# Substitutions in a helical minibinder against an Actinomyces endonuclease

Target, a DNA/RNA non-specific endonuclease from Actinomyces: MLVGVRLVVGSVSRSAATEPVLLCVVVGEPGGGVAMCPDLRDPLPCATYTVDGKFHYTTDEWGRTVRLQVDRLDVVDPDATYESKAVQRRIGHYGDGLGGGFQGGHLGGKRFGGPPEDINVVPMRESVNGNHPGSFYELEQKIADNPGDYRSLDIRIEYDGPPTNADSVTSLGDVNPDDRVPTQWTVASQDANGLARTPQALENR

Starting binder, 69 residues: MTYEEFLEKLEQAMVLAEINYKETMAAMKASGKVSEEEFELVKKRYEKRVAWIEGKIAKTKKKIAAEKQ

Here is the predicted structure of the unmutated complex.
């Protein structure tokens, strides 16, 4: 376990205040996207990743994404979007030990330029990843239609406790598959006038 | 994206890989809780990433040169 990047909860120290801030750019080959910041596939624990100067991810003690912050989500040029079907399939299978039926869903959608790597892709039930009333997909569509009315986005992701192999984890890649499945996430934002919107909680069921 | 734009992004990714490595090493040292084995793991991750980016840079430069013939 990378002790140096682990926060000491309940005991404030200068070490805990010095979590690394890691800067990444998504680089795709002409004609198709492959993320070129390999850390995004296997994130370090207790770190903040800023991707393309836009997407700010925070990882927990085991490298799982627990927060995504974005000033606003604009639909980007299709040539600036990236996707990996292989990553999506692999991550969808992480829920197999929980009975299956998960898909590799993006926290920051592809249409907004979200990276196609593990930091941004989590196992999601079809009920929240697909086009259904109250789903994450539906919320993303509302945002895409009126991005200026969904500002200072703050997405917080929750898991069912520490990984079952917590003591063996040095980065996300070591976390047991079932433990990589979020139980829910909450999307908070501000409207165009800077007023807080009622957060939307999305259960992963 | 053109191969020239791709090359520029790869070179940026290389610069960021070094910055991130130094930042991670600094955070690990400041904690005072990291073993020599853990430092070596982070170094190996960095070296693997650099080698991968260098390979992509070399291939991309060849493609750019071929386009200019």

The site had a largely hydrophobic stretch and an acidic patch. The binder's first helix lay along the former, from target Pro20 through the strand residues Leu22, Leu23 and Val27 to Pro30. Its second helix brought arginines to the patch, at target Asp39 and Asp42, and a lysine to target Glu29.

All structures and binding effects were computed with a model, and none was measured. Each round began from the incumbent, the best design up to that point.

## The acidic patch and the target's strands

Round 1. Relative to the starting design, R49N made a poorer predicted binder. Binder Arg49, on the second helix, had rested against target Pro38 and formed a salt bridge with Asp39. The variant could not be placed reliably on the target. Asparagine is shorter and neutral, so the likely cost was a charge pair that nothing in this background replaced.

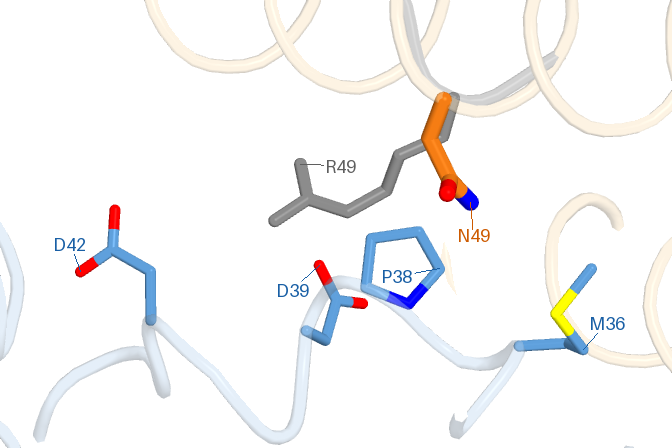
R49N overlaid on the incumbent's pose, with the old side chain gray, the new one orange, and target Met36, Pro38, Asp39 and Asp42 blue. In every panel, a dashed line is a polar contact in that particular model; the text follows the consensus of the predictions, so the two can differ.

Round 2. Introduced into the binder, F6R compromised the predicted affinity. Phe6, early in the binder's first helix, had covered target Val27, Glu29 and Pro30. Arginine could in principle pair with Glu29, but no dependable pose emerged. This surface probably preferred a broad nonpolar ring to a flexible, charged chain.

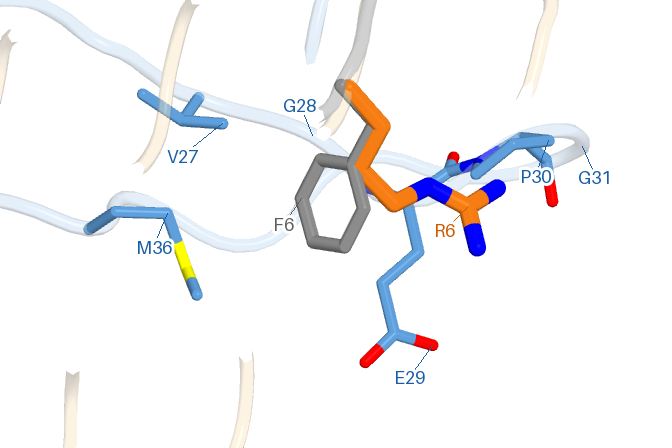
F6R overlaid on the incumbent's pose, near target Val27, Glu29 and Pro30.

Round 3. The variant with F6R, R49N and W52F was expected to bind less tightly than the incumbent. Binder Trp52 had only grazed target Met36. Shrinking its ring did not rescue two substitutions that had each been unfavorable alone, and the complex was left uncertain.

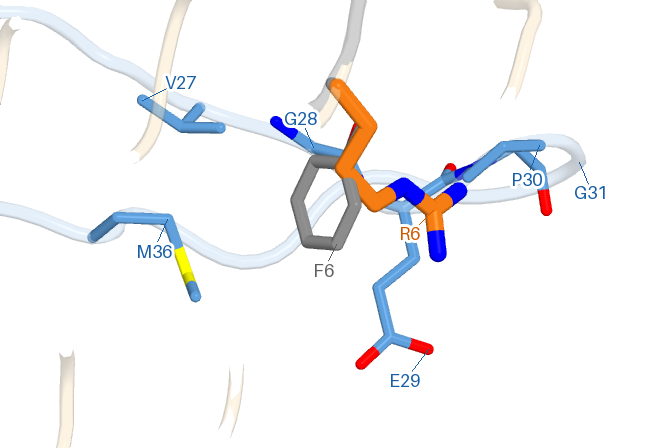
F6R from round 3, overlaid on the incumbent's pose beside target Val27, Glu29, Pro30 and Met36.

Round 4. L16W was predicted to make the design bind worse. Binder Leu16, midway along the first helix, had fitted against target Leu23 and Cys24. Tryptophan is also hydrophobic, but may have been too bulky there. Without a trustworthy pose, crowding remained an inference.

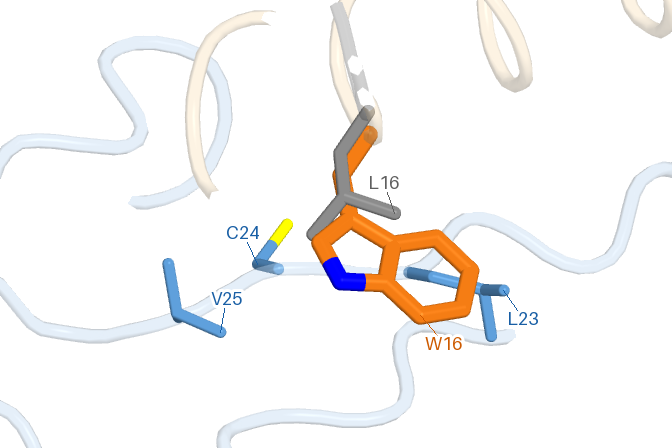
L16W overlaid on the incumbent's pose, with target Leu23, Cys24 and Val25.

## The rim and the contact faces of both helices

Round 5. Compared with the incumbent, A30Q made a roughly equivalent binder in the model. Binder Ala30 had made only glancing contact with target Thr18, and such a peripheral position plausibly had room for a longer polar side chain. The variant's placement was uncertain, and the substitution was not kept.

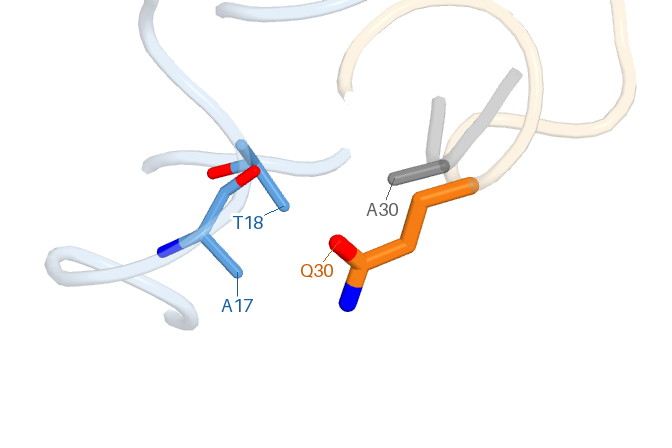
A30Q beside target Ala17 and Thr18.

Round 6. Together, T24L, K33L and R49G lowered the computed affinity. Binder Thr24 had touched target Leu44, while Lys33, in the binder's loop, had scarcely reached target Val8. Glycine at 49 removed the salt bridge to target Asp39 and may also have loosened the helix. No convincing pose was found, and the effect of either leucine could not be separated out.

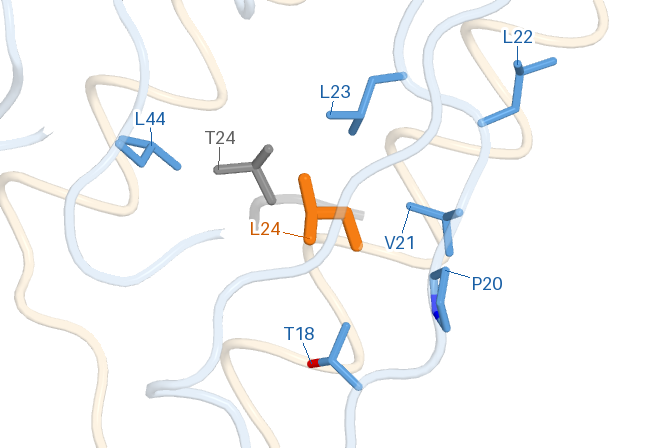
T24L among target Pro20, Leu22, Leu23 and Leu44.

Round 7. The Y3L, A27L and R49N variant was expected to hold the target less tightly than the incumbent. Binder Tyr3 had leaned on target Pro30, and binder Ala27 on target Pro20. Since R49N had already been unfavorable alone, this variant, which had no well-defined pose, said little about the leucines.

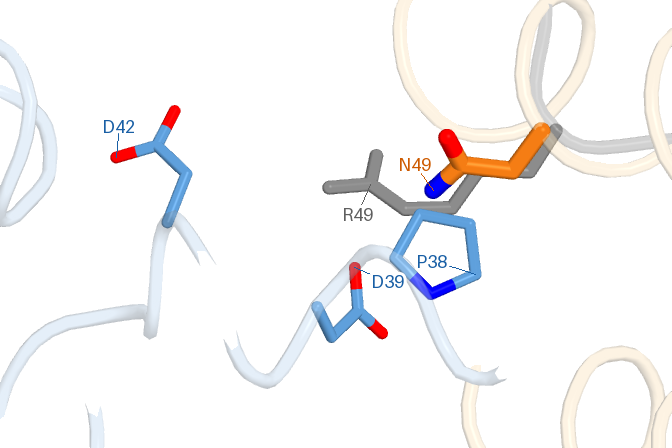
R49N from round 7, overlaid on the incumbent's pose near target Pro38, Asp39 and Asp42.

Round 8. F6D, M28I and R45E made the design bind worse in the model. Binder Arg45 had formed salt bridges with target Asp39 and Asp42, hydrogen-bonded to the Asp42 backbone and lain against Leu44. Binder Met28 had no lasting contact. Repulsion was a plausible cause, since the old pose would put Glu45 by those aspartates and Asp6 by target Glu29, but the new geometry was unresolved.

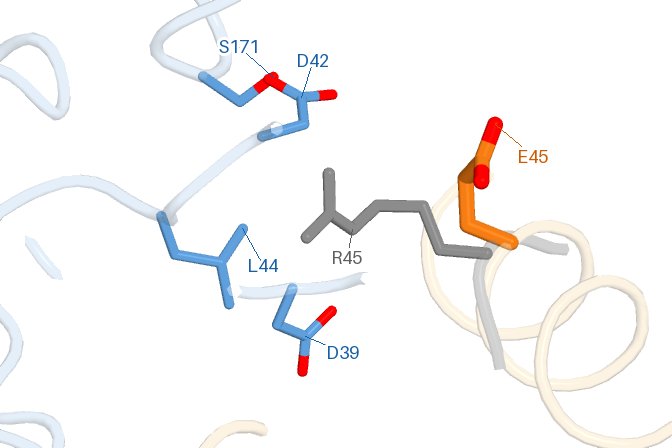
R45E overlaid on the incumbent's pose, with target Asp39, Asp42, Leu44 and Ser171.

Round 9. Relative to the incumbent, F6L, L16V and E23K made a poorer predicted binder. Positions 6 and 16 stayed hydrophobic but became smaller, perhaps too small to cover the target's strands. Binder Glu23, whose charge was reversed, had only skimmed target Pro20, Val21 and Leu22. The variant had no reliable placement, and no single cause was isolated.

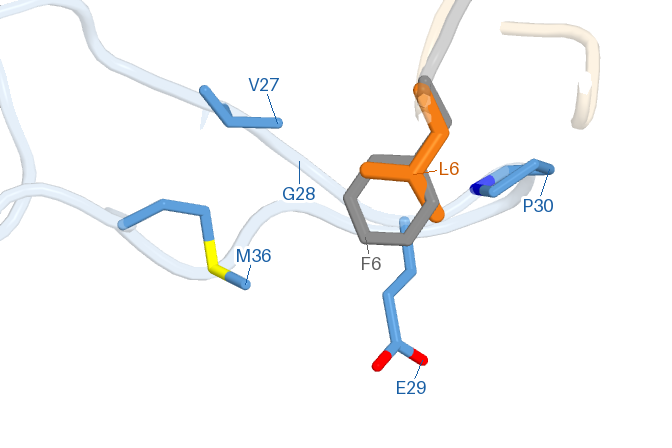
F6L overlaid on the incumbent's pose, near target Val27, Glu29 and Pro30.

Round 10. Introducing A13M, N20Y and L41E compromised the modelled affinity. Binder Asn20 had sat against target Leu22 and hydrogen-bonded to the backbone of Leu23, a geometry that the much longer tyrosine was unlikely to reproduce. Binder Ala13 had brushed target Val25, and binder Leu41 had met target Thr170. With the pose in doubt, any of these changes could have contributed.

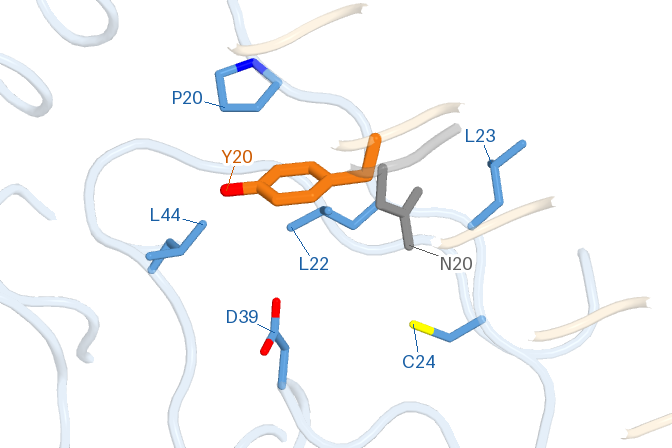
N20Y with target Leu22, Leu23, Cys24 and Leu44.

Round 11. The Y3L, N20L and W52V variant was predicted to bind less tightly than the incumbent. Leucine is close to asparagine in size, but its side chain cannot hydrogen-bond to the backbone of target Leu23. The binder also gave up aromatic rings near target Pro30 and Met36, so the loss may have been shared. Its new contacts could not be established.

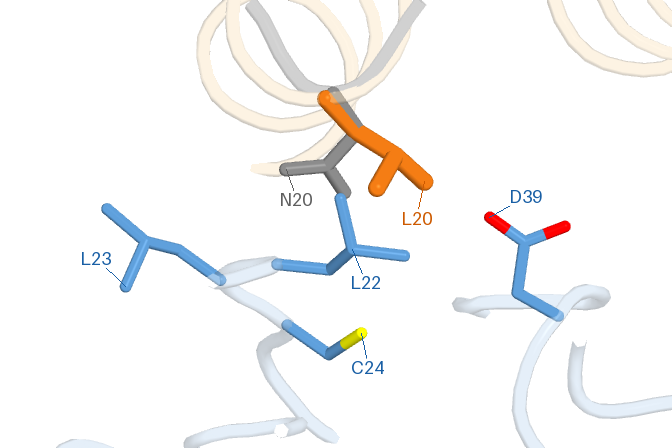
N20L overlaid on the incumbent's pose, beside target Leu22, Leu23, Cys24 and Asp39.

Round 12. Y3L, F6K and N20F were computed to make the design bind worse. They removed both rings that had met target Pro30, along with the amide that had bonded to target Leu23. Extra hydrophobic bulk at binder position 20 apparently did not compensate, and no firm pose resulted. The starting design remained the incumbent.

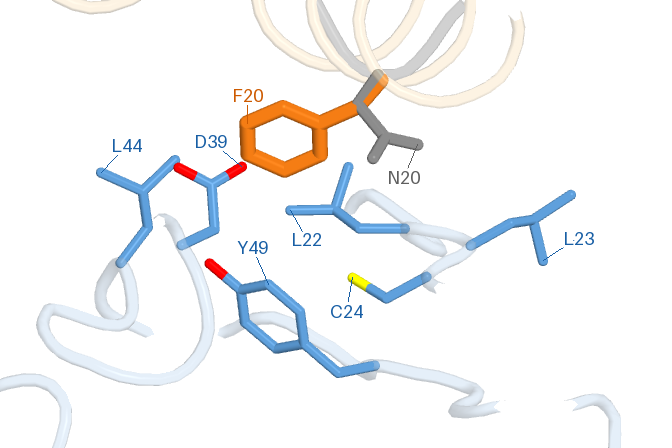
N20F overlaid on the incumbent's pose, among target Leu22, Leu23, Leu44 and Tyr49.

## Around target Pro20 and Pro38

Round 13. Relative to the incumbent, T24I made a better predicted binder. Where binder Thr24 had met only target Leu44, Ile24 also reached Val9 and Leu22. Isoleucine keeps threonine's branched shape while replacing the hydroxyl with an ethyl group, which probably suited these nonpolar neighbors. The pose shifted, and binder Trp52 gained contact with target Pro38. This variant became the incumbent.

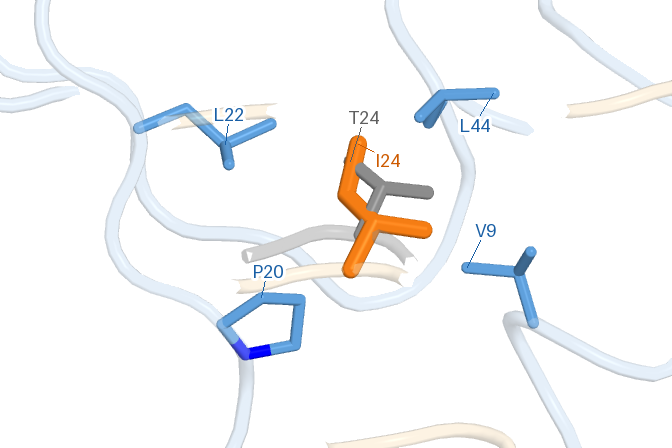
T24I among target Val9, Pro20, Leu22 and Leu44.

Round 14. Introduced into the new incumbent, S31I severely compromised the predicted affinity. Binder Ser31, late in the first helix, had hardly touched target Val12, and the variant could not be positioned with confidence. So slight a contact did not explain so large a loss.

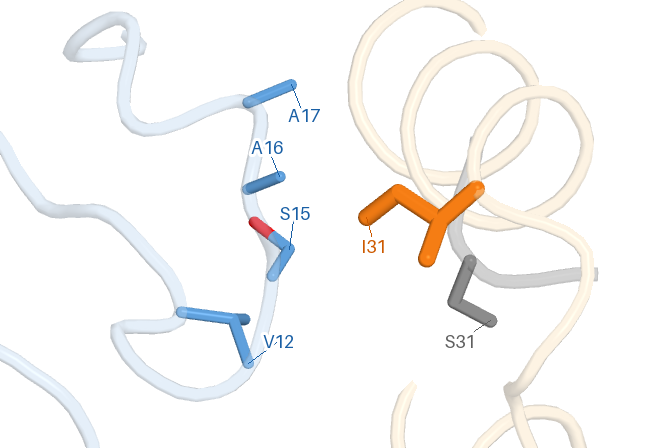
S31I near target Val12, Ser15, Ala16 and Ala17.

Round 15. The Y3I, E23W and W52F variant was expected to bind far less tightly than the incumbent. Binder Tyr3 had rested on target Pro30, and binder Trp52 on target Met36 and Pro38. Tryptophan at 23 may have crowded the target loop around Pro20, which glutamate had only skimmed. No credible pose was available to distinguish this from the effects of the other substitutions.

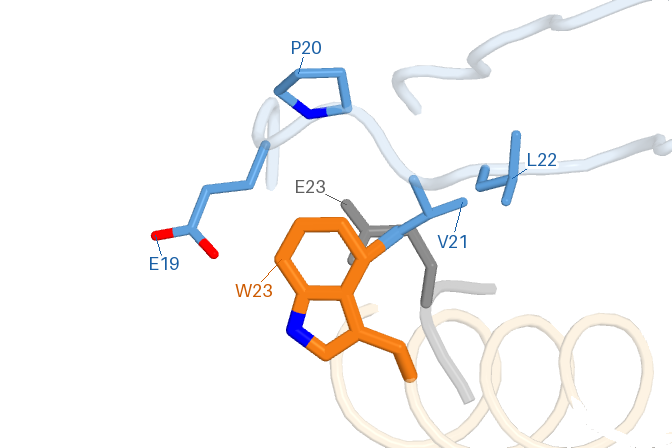
E23W beside target Glu19, Pro20, Val21 and Leu22.

Round 16. N20E, I24T and K56A made the design bind far worse in the model. They replaced the amide bonded to the backbone of target Leu23, undid the favorable isoleucine, and removed the salt bridge from binder Lys56 to target Glu29. The pose became uncertain, plausibly because several separate attachments were disturbed at once.

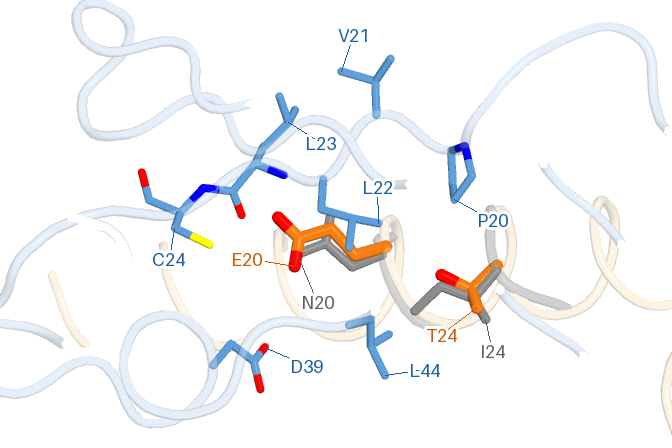
N20E and I24T overlaid on the incumbent's pose, with target Pro20, Leu22, Leu23 and Leu44.

Round 17. Relative to the incumbent, E38R, R49N and W52F made a far better predicted binder. Binder Glu38 had lain against target Leu7. In a shifted pose, Arg38 formed a salt bridge with target Glu19 and hydrogen bonds to the backbone of Pro45 and Cys46, a natural role for a long, positive hydrogen-bond donor. Binder Arg49 had touched target Cys37 and paired with Asp39, whereas Asn49 hydrogen-bonded to Asp39 and rested on Pro38. Binder Phe52 met target Ala35 and Pro38, where tryptophan had met Met36 and Pro38.

Elsewhere, binder Ile24 exchanged target Leu44 for Glu19 and Pro20, and binder Met28 also reached Glu19. Binder Gln12 and Leu16 lost contact with target Val25 and Cys24, respectively. R49N and W52F had previously appeared only in poorer variants, so Arg38 may have supported a pose that suited them. It was never tried alone, however, and the gain belonged to the combination. All three were carried forward.

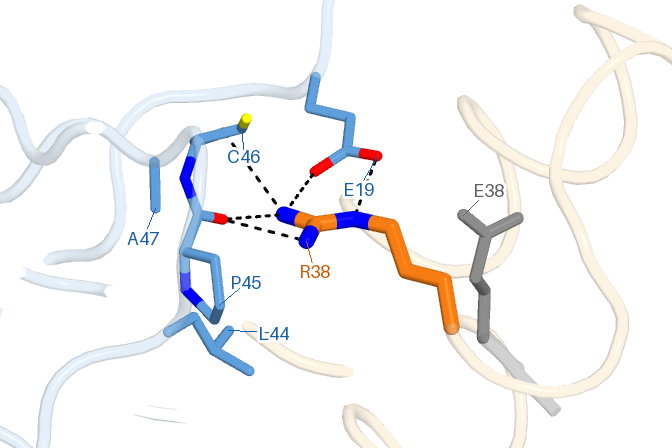
E38R, with the previous binder overlaid on the new pose, near target Glu19, Leu44, Pro45, Cys46 and Ala47.

Round 18. Introduced into this incumbent, F52M sharply reduced the computed affinity. Binder Met52 kept contact with target Pro38 but lost Ala35. Farther away, binder Phe6 lost target Gly28, and binder Ile24 and Met28 lost target Glu19, although binder Met1 gained target Val27. A rigid ring probably seated the second helix better than flexible methionine did, with effects across the interface. Phe52 was retained.

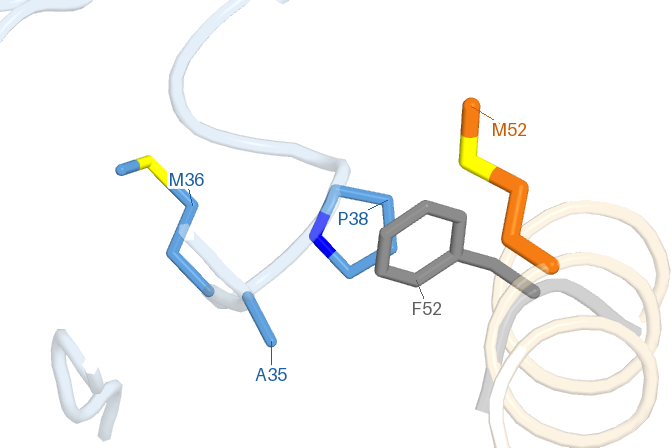
F52M beside target Ala35, Met36 and Pro38.

## The whole interface

The best design came from round 17 and carried T24I, E38R, R49N and W52F. It was predicted to bind far better than the starting design, with a confidently modelled interface.

Final sequence: MTYEEFLEKLEQAMVLAEINYKEIMAAMKASGKVSEERFELVKKRYEKNVAFIEGKIAKTKKKIAAEKQ

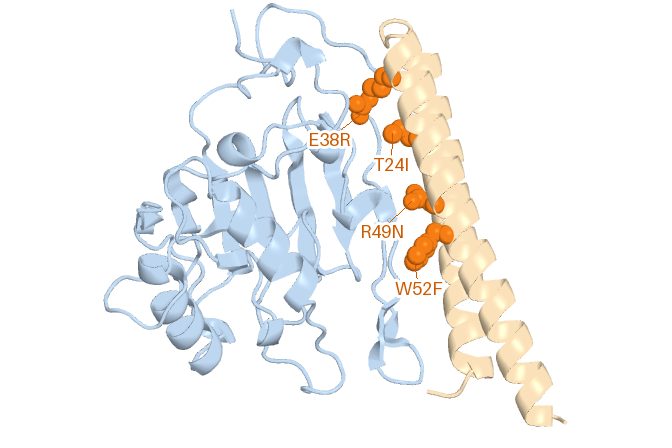
The final complex, with the target pale blue, the binder pale orange, and side chains that differ from the start as orange spheres.

On the binder's first helix, the predictions favored nonpolar side chains matched in size to the target surface: Phe6 over Val27 to Pro30, Leu16 against Leu23 and Val25, and Ile24 beside Pro20 and Leu22. They also supported keeping binder Tyr3 on target Pro30 and binder Asn20 bonded to the target Leu23 backbone, though these two were changed only alongside other positions.

On the second helix, they favored positive charges opposite the target's acids, with Arg38 at Glu19, Arg45 at Asp42 and Lys56 at Glu29. Binder Leu41 and Val42 covered target Leu44, and aromatic Phe52 spanned target Ala35 and Pro38. Position 49 called for a polar partner for target Asp39, and the choice depended on context: arginine in the starting design, asparagine in the company of Ile24, Arg38 and Phe52.

The predictions argued against arginine at binder position 6, tryptophan at 16, isoleucine at 31 and methionine at 52. Less directly, they discouraged placing acids opposite the target's acids or giving up the backbone hydrogen bond at 20. Added hydrophobic bulk was favored on its own only at position 24, where a modestly larger side chain met a nonpolar patch already within reach.